# Side-chain swaps in a nanobody against holo-[acyl-carrier-protein] synthase

The target was a bacterial holo-[acyl-carrier-protein] synthase.

Target sequence: MNIGIDIIEVARIELSHAKYGRKFLERVLTDSEIAYCLSKSNPFESIAARFACKEAIGKALGTGISKDFGFHSVEISNDKFGKPVVKVRGKVKGLLRKKIHLSLSHTHDYAVAVAVIEP

Starting nanobody, numbered sequentially rather than by an antibody scheme: QVQLVESGGGSVQAGGSLRLSCAASGSTSGIFKVGWFRQAPGKEREGVAALFTGDGFAYYADSVKGRFTVSLDNAKNTVYLQMNSLKPEDTALYYCAARRLLNALRRPAGSYDYWGQGTQVTVSA

In silico complex, binder last:
């Protein structure tokens, strides 16, 4: 059982956007994720949560964010109950036919994500 | 130091429009975000809109989406809030606020360093 956790300051995400603009968002999110997050009344909390999710998955894989697993390797969405759901984009070793469980929480200041990859 | 002065408030009938201005003066080069807030009598101050000065990205409270638009005129160091389709519940004292880049990571994401004195908006039925 592979487990990863990540915590990120919302202010760090906001500042990264202030410095790099849309290019930062495109680097760390898919187009669908950008559209979703920017539609929210608190967009940087939603962005921070997805960033934390992707970091947590990379830690659970043991690769971190790398050539083998990047920010675009997965797409985070929400089901009808608001539960985070992971879509694997393309072929990612370690995720083939694997169940990925995510849990996330955030305040105005922090986002935390836990990822569990079943064997 | 930065000073913010709001203007453009006034009285208008429901369905009408107003344009608020937030003029900034002083050492403005370090400002990366401007927000509009409002406070009605007996209520807490609430965020209305925010704008990033670098790329112009703006976002809005759900209660004003589609009706309010924020924009920036860099040459005048002025941020505008265009308020359309006004409702009586939009009646409030409106403030602008600015957040500076220096030491931003030492403060909450929703905090602002400079505040204006406010301009009154009154929407009658």

All structures and changes in binding described here were computational predictions, untested by experiment.

## Step 1: Threonine in place of Asp55

Asp55, in the binder's CDR2, formed a hydrogen bond with the target's His17. With threonine there, the modelled interface deteriorated, and the starting design remained the running best. Thr55 only grazed the target's His17, Ala18 and Gly21, so its hydroxyl was apparently a poor substitute for the carboxylate.

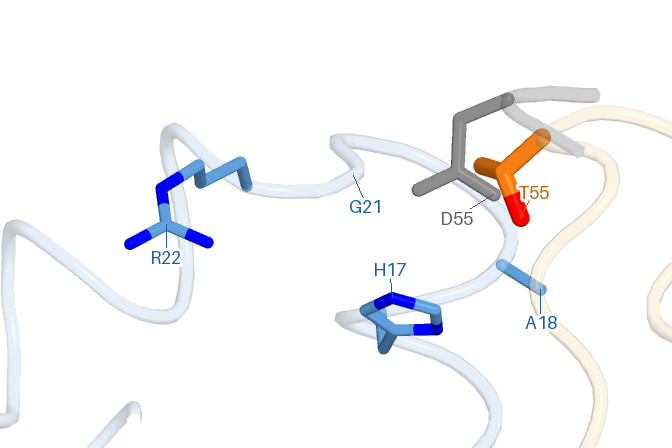
Threonine in place of Asp55 near the target's His17, Ala18, Gly21 and Arg22, with the old side chain gray, the new one orange and target residues blue. Dashes in these pictures mark polar contacts in a single prediction; the text follows the consensus of the predictions, so the two can differ.

## Step 2: Tryptophan in place of Phe52

Phe52 of CDR2 lay against the target's Glu14, His17, Ala18 and Phe44, all in helices. The swap made the modelled interface deteriorate sharply. No reliable binding arrangement emerged, perhaps because the larger indole could not fit where the phenyl ring had sat.

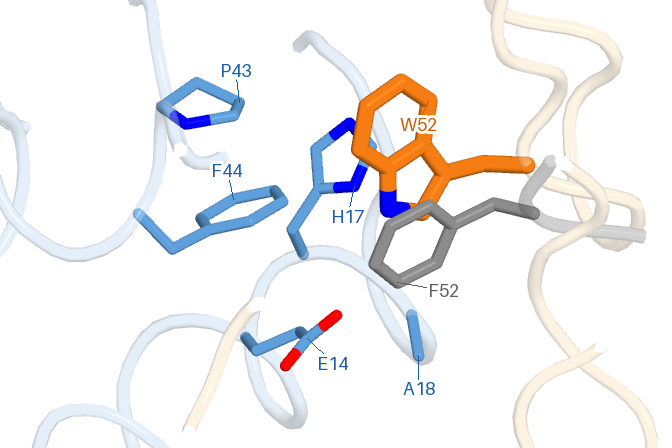
Tryptophan in place of Phe52, with the target's Glu14, His17, Ala18, Pro43 and Phe44.

## Step 3: Histidine in place of Lys33

Lys33 of CDR1 rested against the target's Glu14 and formed a salt bridge with it. The modelled interface deteriorated greatly with histidine, and the binder could not be placed with confidence. Shorter than lysine and mostly uncharged at neutral pH, histidine probably could not sustain the bridge.

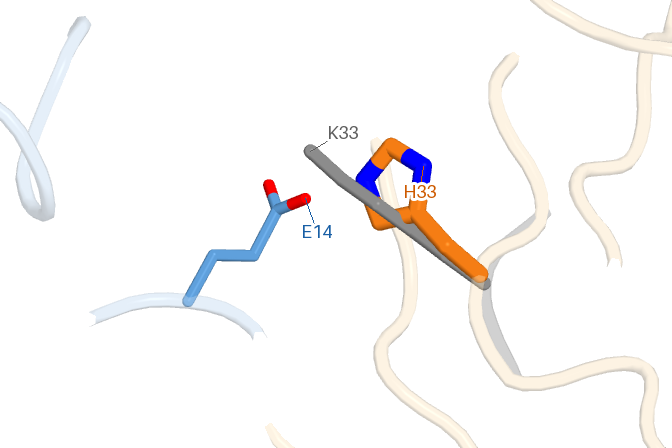
Histidine in place of Lys33, laid onto the earlier pose beside the target's Glu14.

## Step 4: Valine in place of Leu101

Leu101 of CDR3 only brushed the target's Leu15. Valine improved the modelled interface, and this variant became the running best. Val101 made no consistent target contact, while the binder's Phe32 lost its packing on Glu14 and Arg99 lost its salt bridge to the same target residue. These contacts did not explain the gain.

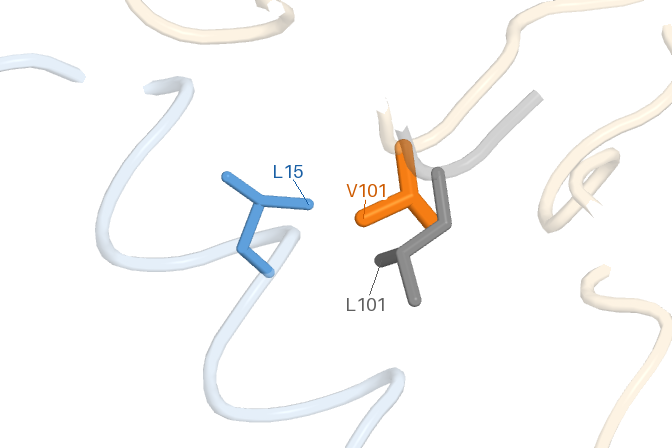
Valine in place of Leu101, near the target's Leu15.

## Step 5: Isoleucine in place of Lys33

In the running best, the binder's Lys33 still formed its salt bridge with the target's Glu14. A large deterioration of the modelled interface followed the swap. The binder adopted a different pose, with Ile33 against the target's His17, which suggested that the charge pair had helped set its orientation.

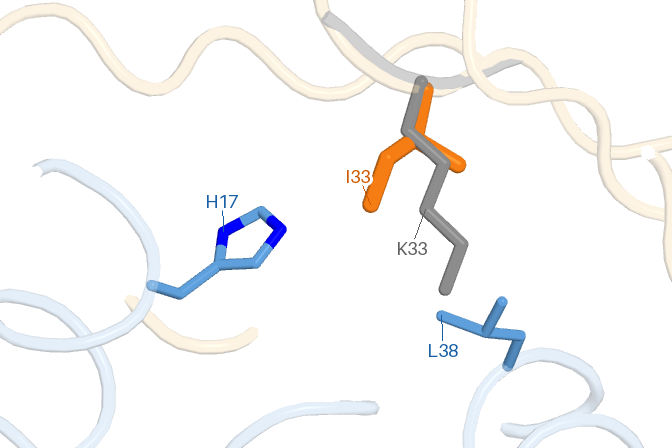
Isoleucine in place of Lys33, with the old binder laid onto the new pose beside the target's His17 and Leu38.

## Step 6: Histidine in place of Lys33, alongside Val101

Histidine again replaced the binder's salt-bridge partner for the target's Glu14, now in the design carrying Val101. The modelled interface deteriorated severely. As before, no dependable pose was found, so the need for lysine's charge and reach seemed to hold in both backgrounds.

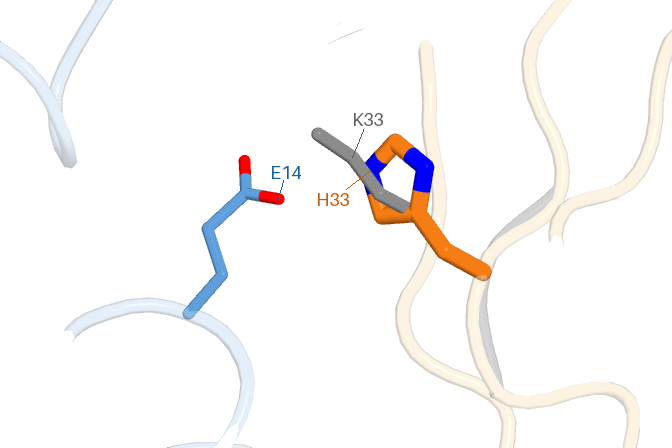
Histidine in place of Lys33, laid onto the earlier design's pose with the target's Glu14.

## Step 7: Serine in place of Ala109

Ala109 of CDR3 sat against the target's Val10 and Ala11, and its backbone formed a hydrogen bond with the target's Asp109. The modelled interface was essentially unchanged, and alanine stayed. Ser109 kept those contacts and added hydrogen bonds to the target's Asp109 and His108 backbone. The new bonds may only have repaid the cost of taking the hydroxyl out of water.

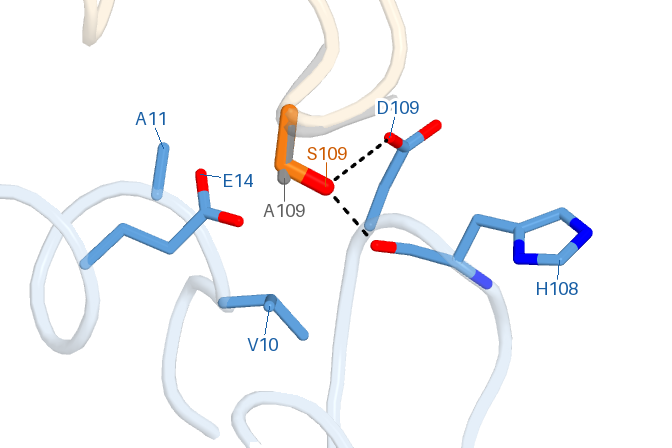
Serine in place of the binder's Ala109, with the target's Val10, Ala11, Glu14, His108 and Asp109.

## Step 8: Histidine in place of Phe57

Phe57 of CDR2 covered the target's Leu38, Pro43 and Phe44. With histidine, the modelled interface deteriorated sharply, and the binder's position became uncertain. That patch was hydrophobic and probably offered little to a polar imidazole ring.

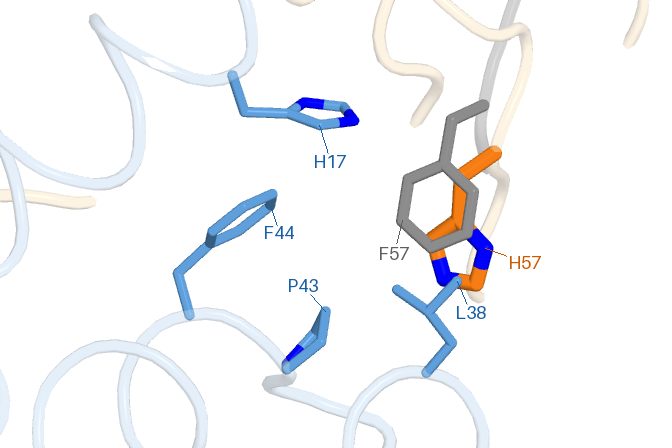
Histidine in place of Phe57, with the target's His17, Leu38, Pro43 and Phe44.

## Step 9: Histidine in place of Arg99

Arg99 of CDR3 was now only in light contact with the target's Ala11 and Glu14. The swap caused the modelled interface to deteriorate. His99 found no lasting partner on the target, suggesting that a long, positive side chain had been useful near Glu14 even without a steady salt bridge.

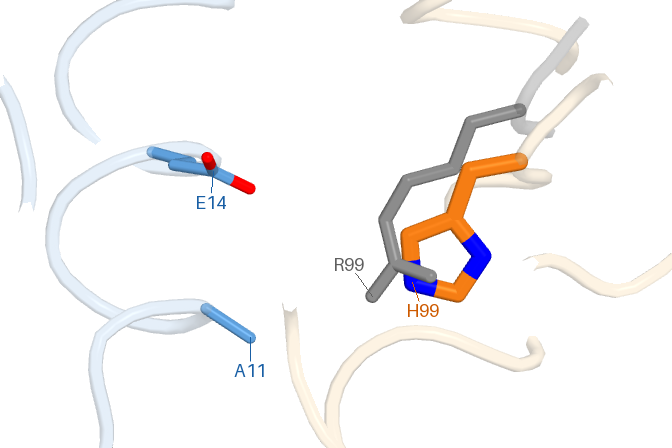
Histidine in place of Arg99, near the target's Ala11 and Glu14.

## Step 10: Valine in place of Phe32

Phe32 of CDR1 leaned on the target's helical residues Leu15 and Ala18. The modelled interface deteriorated heavily with valine, leaving no trustworthy pose. Valine was also nonpolar, but was probably too small to cover the same surface.

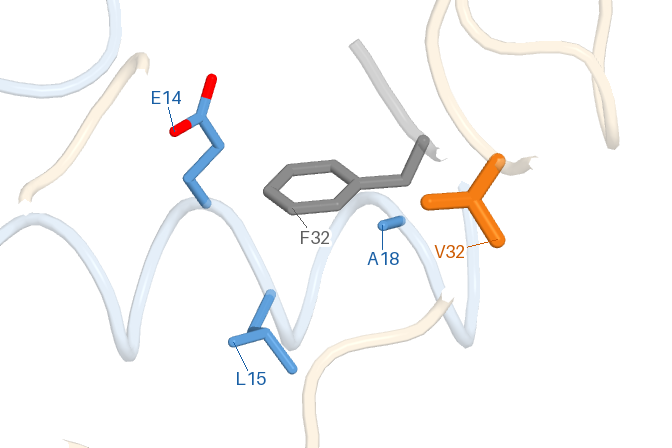
Valine in place of Phe32, with the target's Glu14, Leu15 and Ala18.

## Step 11: Lysine in place of Arg99

This swap revisited the binder's Arg99, which skimmed the target's Ala11 and Glu14. The modelled interface held about level, so arginine was retained. Lys99 formed a salt bridge with Glu14, and the backbone of the binder's Gly110 gained a hydrogen bond to the target's Asp109. Since these brought no clear gain, either long, positive side chain appeared sufficient.

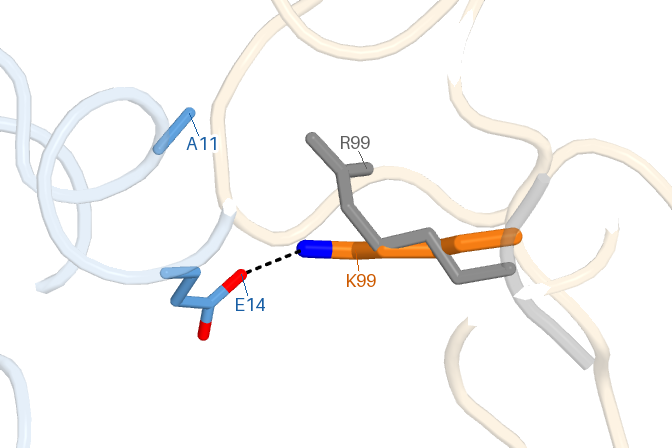
Lysine in place of Arg99, near the target's Ala11 and Glu14.

## Step 12: Leucine in place of Phe57

The binder's Phe57 lay across the target's Leu38, Pro43 and Phe44. Here the modelled interface improved, and Leu57 joined Val101 in the running best. Leucine nestled against the target's His17 and Leu38. The site evidently did not require an aromatic ring, and a compact, branched hydrophobic group may have fitted it better.

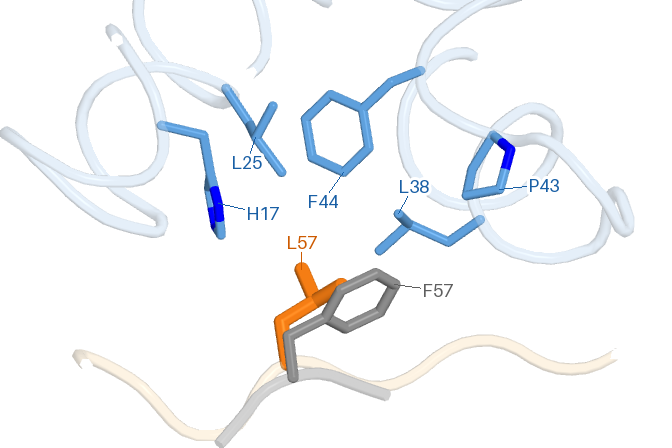
Leucine in place of Phe57, with the target's His17, Leu25, Leu38, Pro43 and Phe44.

## Step 13: Methionine in place of Leu57

The binder's Leu57 touched the target's His17 and Leu38. Methionine made the modelled interface deteriorate, and leucine stayed. Met57 kept both contacts and also reached the target's Phe44, so lost contacts were not the explanation. Its more flexible chain may have been costlier to hold in place.

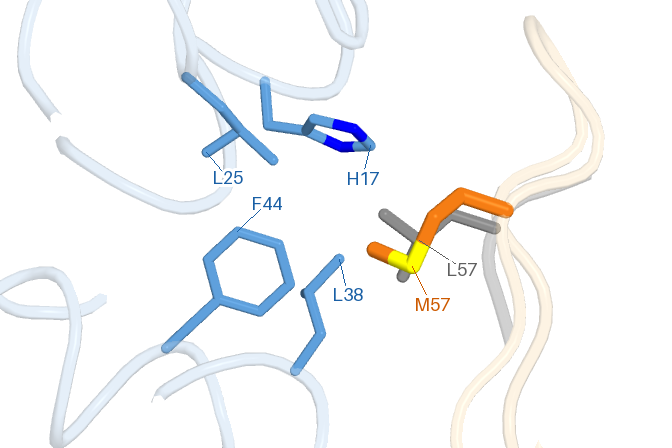
Methionine in place of Leu57, with the target's His17, Leu25, Leu38 and Phe44.

## Step 14: Alanine in place of Lys33

The binder's Lys33 both packed against the target's Glu14 and paired with its charge. Cutting it back to alanine made the modelled interface deteriorate drastically, with no well-defined pose. Since so small a residue was unlikely to clash, the missing lysine was probably the problem, as with histidine and isoleucine.

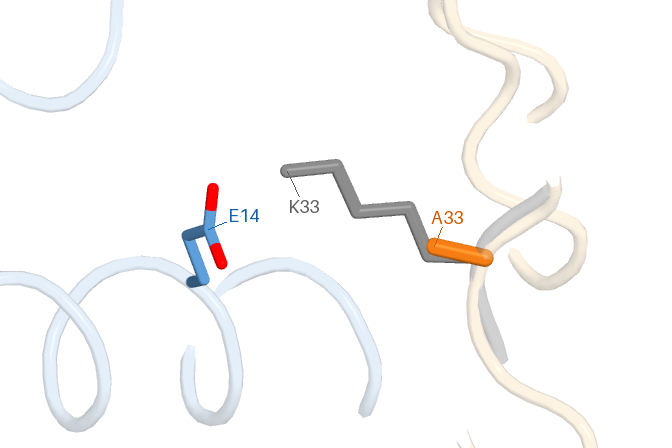
Alanine in place of Lys33, laid onto the earlier pose beside the target's Glu14.

## Step 15: Asparagine in place of Asp55

The binder's Asp55 still held its hydrogen bond to the target's His17. The modelled interface deteriorated greatly with the amide, and the binder could not be positioned reliably. Asparagine kept nearly the same shape but lacked the charge. Together with the threonine result, this pointed to a need for the carboxylate itself.

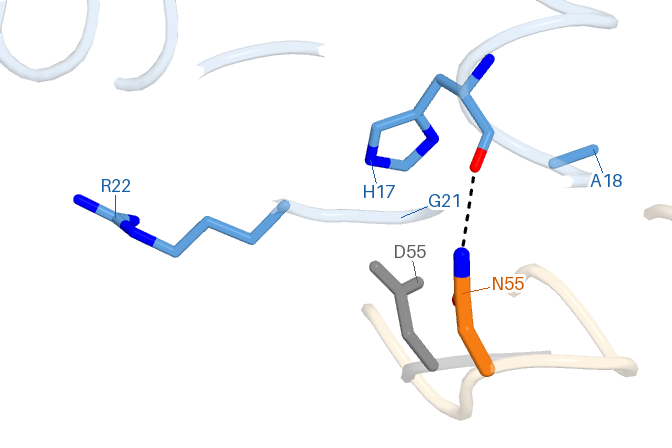
Asparagine in place of Asp55, with the target's His17, Ala18, Gly21 and Arg22.

## Step 16: Threonine in place of Arg99

The binder's Arg99 remained in glancing contact with the target's Ala11 and Glu14. With threonine, the modelled interface deteriorated. Like histidine, Thr99 made no sustained target contact. Only lysine had matched arginine, consistent with a preference for length and positive charge.

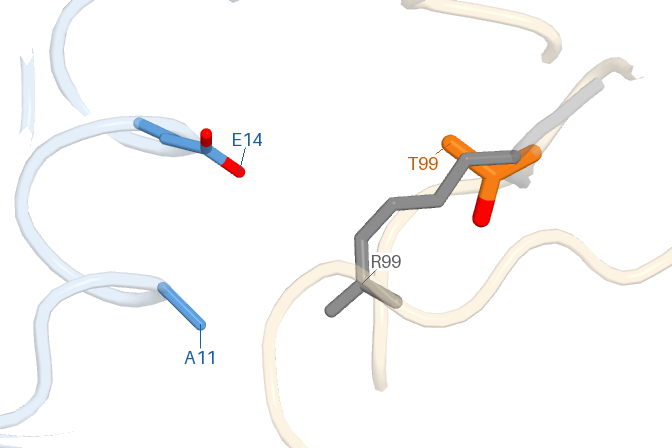
Threonine in place of Arg99, near the target's Ala11 and Glu14.

## Step 17: Asparagine in place of Phe32

The ring of the binder's Phe32 rested on the target's Leu15 and Ala18. A steep deterioration of the modelled interface came with this swap, and no convincing pose remained. Neither polar asparagine nor nonpolar valine had replaced the ring, so a large hydrophobic face seemed to matter.

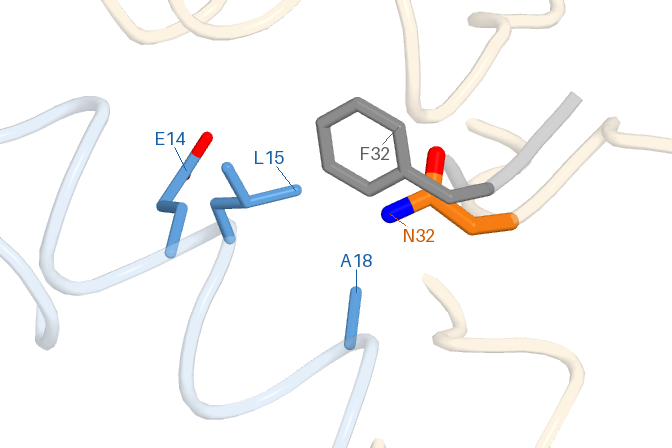
Asparagine in place of Phe32, with the target's Glu14, Leu15 and Ala18.

## Step 18: Glycine in place of Pro108

Pro108 of CDR3 only grazed the target's Asp109. The modelled interface improved with glycine, making this variant the running best. Gly108 lightly touched the target's Ala11 and Asp109, while the binder's Leu105 gained packing on the target's Glu9 and lost it on Leu15. Removing proline's backbone constraint may have let the loop settle differently.

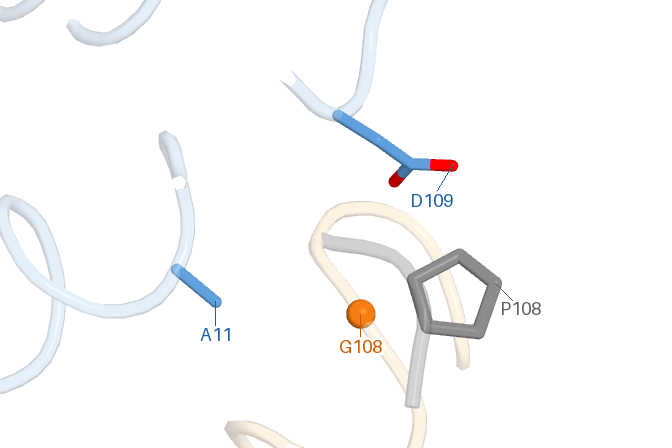
Glycine in place of the binder's Pro108, near the target's Ala11 and Asp109.

## The resulting design

The best design overall carried leucine in place of Phe57, valine in place of Leu101 and glycine in place of Pro108. Its modelled interface was confidently predicted and greatly improved over the start.

Final sequence: QVQLVESGGGSVQAGGSLRLSCAASGSTSGIFKVGWFRQAPGKEREGVAALFTGDGLAYYADSVKGRFTVSLDNAKNTVYLQMNSLKPEDTALYYCAARRVLNALRRGAGSYDYWGQGTQVTVSA

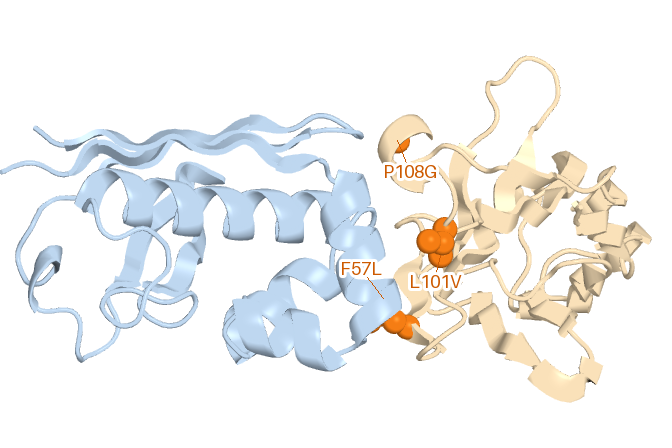
The whole final complex, with the target pale blue, the binder pale orange and side chains that differ from the start as orange spheres.

## What this target wants from a binder

The predictions favored charged partners for the target's Glu14 and His17. Lysine at binder position 33 and arginine at 99 both formed salt bridges with Glu14 in the final model, and lysine served about equally at 99. Aspartate at 55 was preferred opposite His17.

Hydrophobic contacts called for particular shapes: phenylalanine at binder position 32 over the target's Leu15 and Ala18, phenylalanine at 52 among Glu14, His17, Ala18 and Phe44, and leucine at 57, which in the final model met His17, Leu38 and Phe44. In CDR3, the predictions favored valine at 101, glycine at 108, and either alanine or serine at 109. The binder's Tyr59, Lys65, Ala104 and Leu105 also contacted the target, but were never varied.

The swaps to avoid, by these predictions, were those that removed the charge at 33, 55 or 99, shrank the ring at 32, enlarged it at 52, or put a polar ring or methionine at 57. Added contacts alone did not ensure better predicted binding.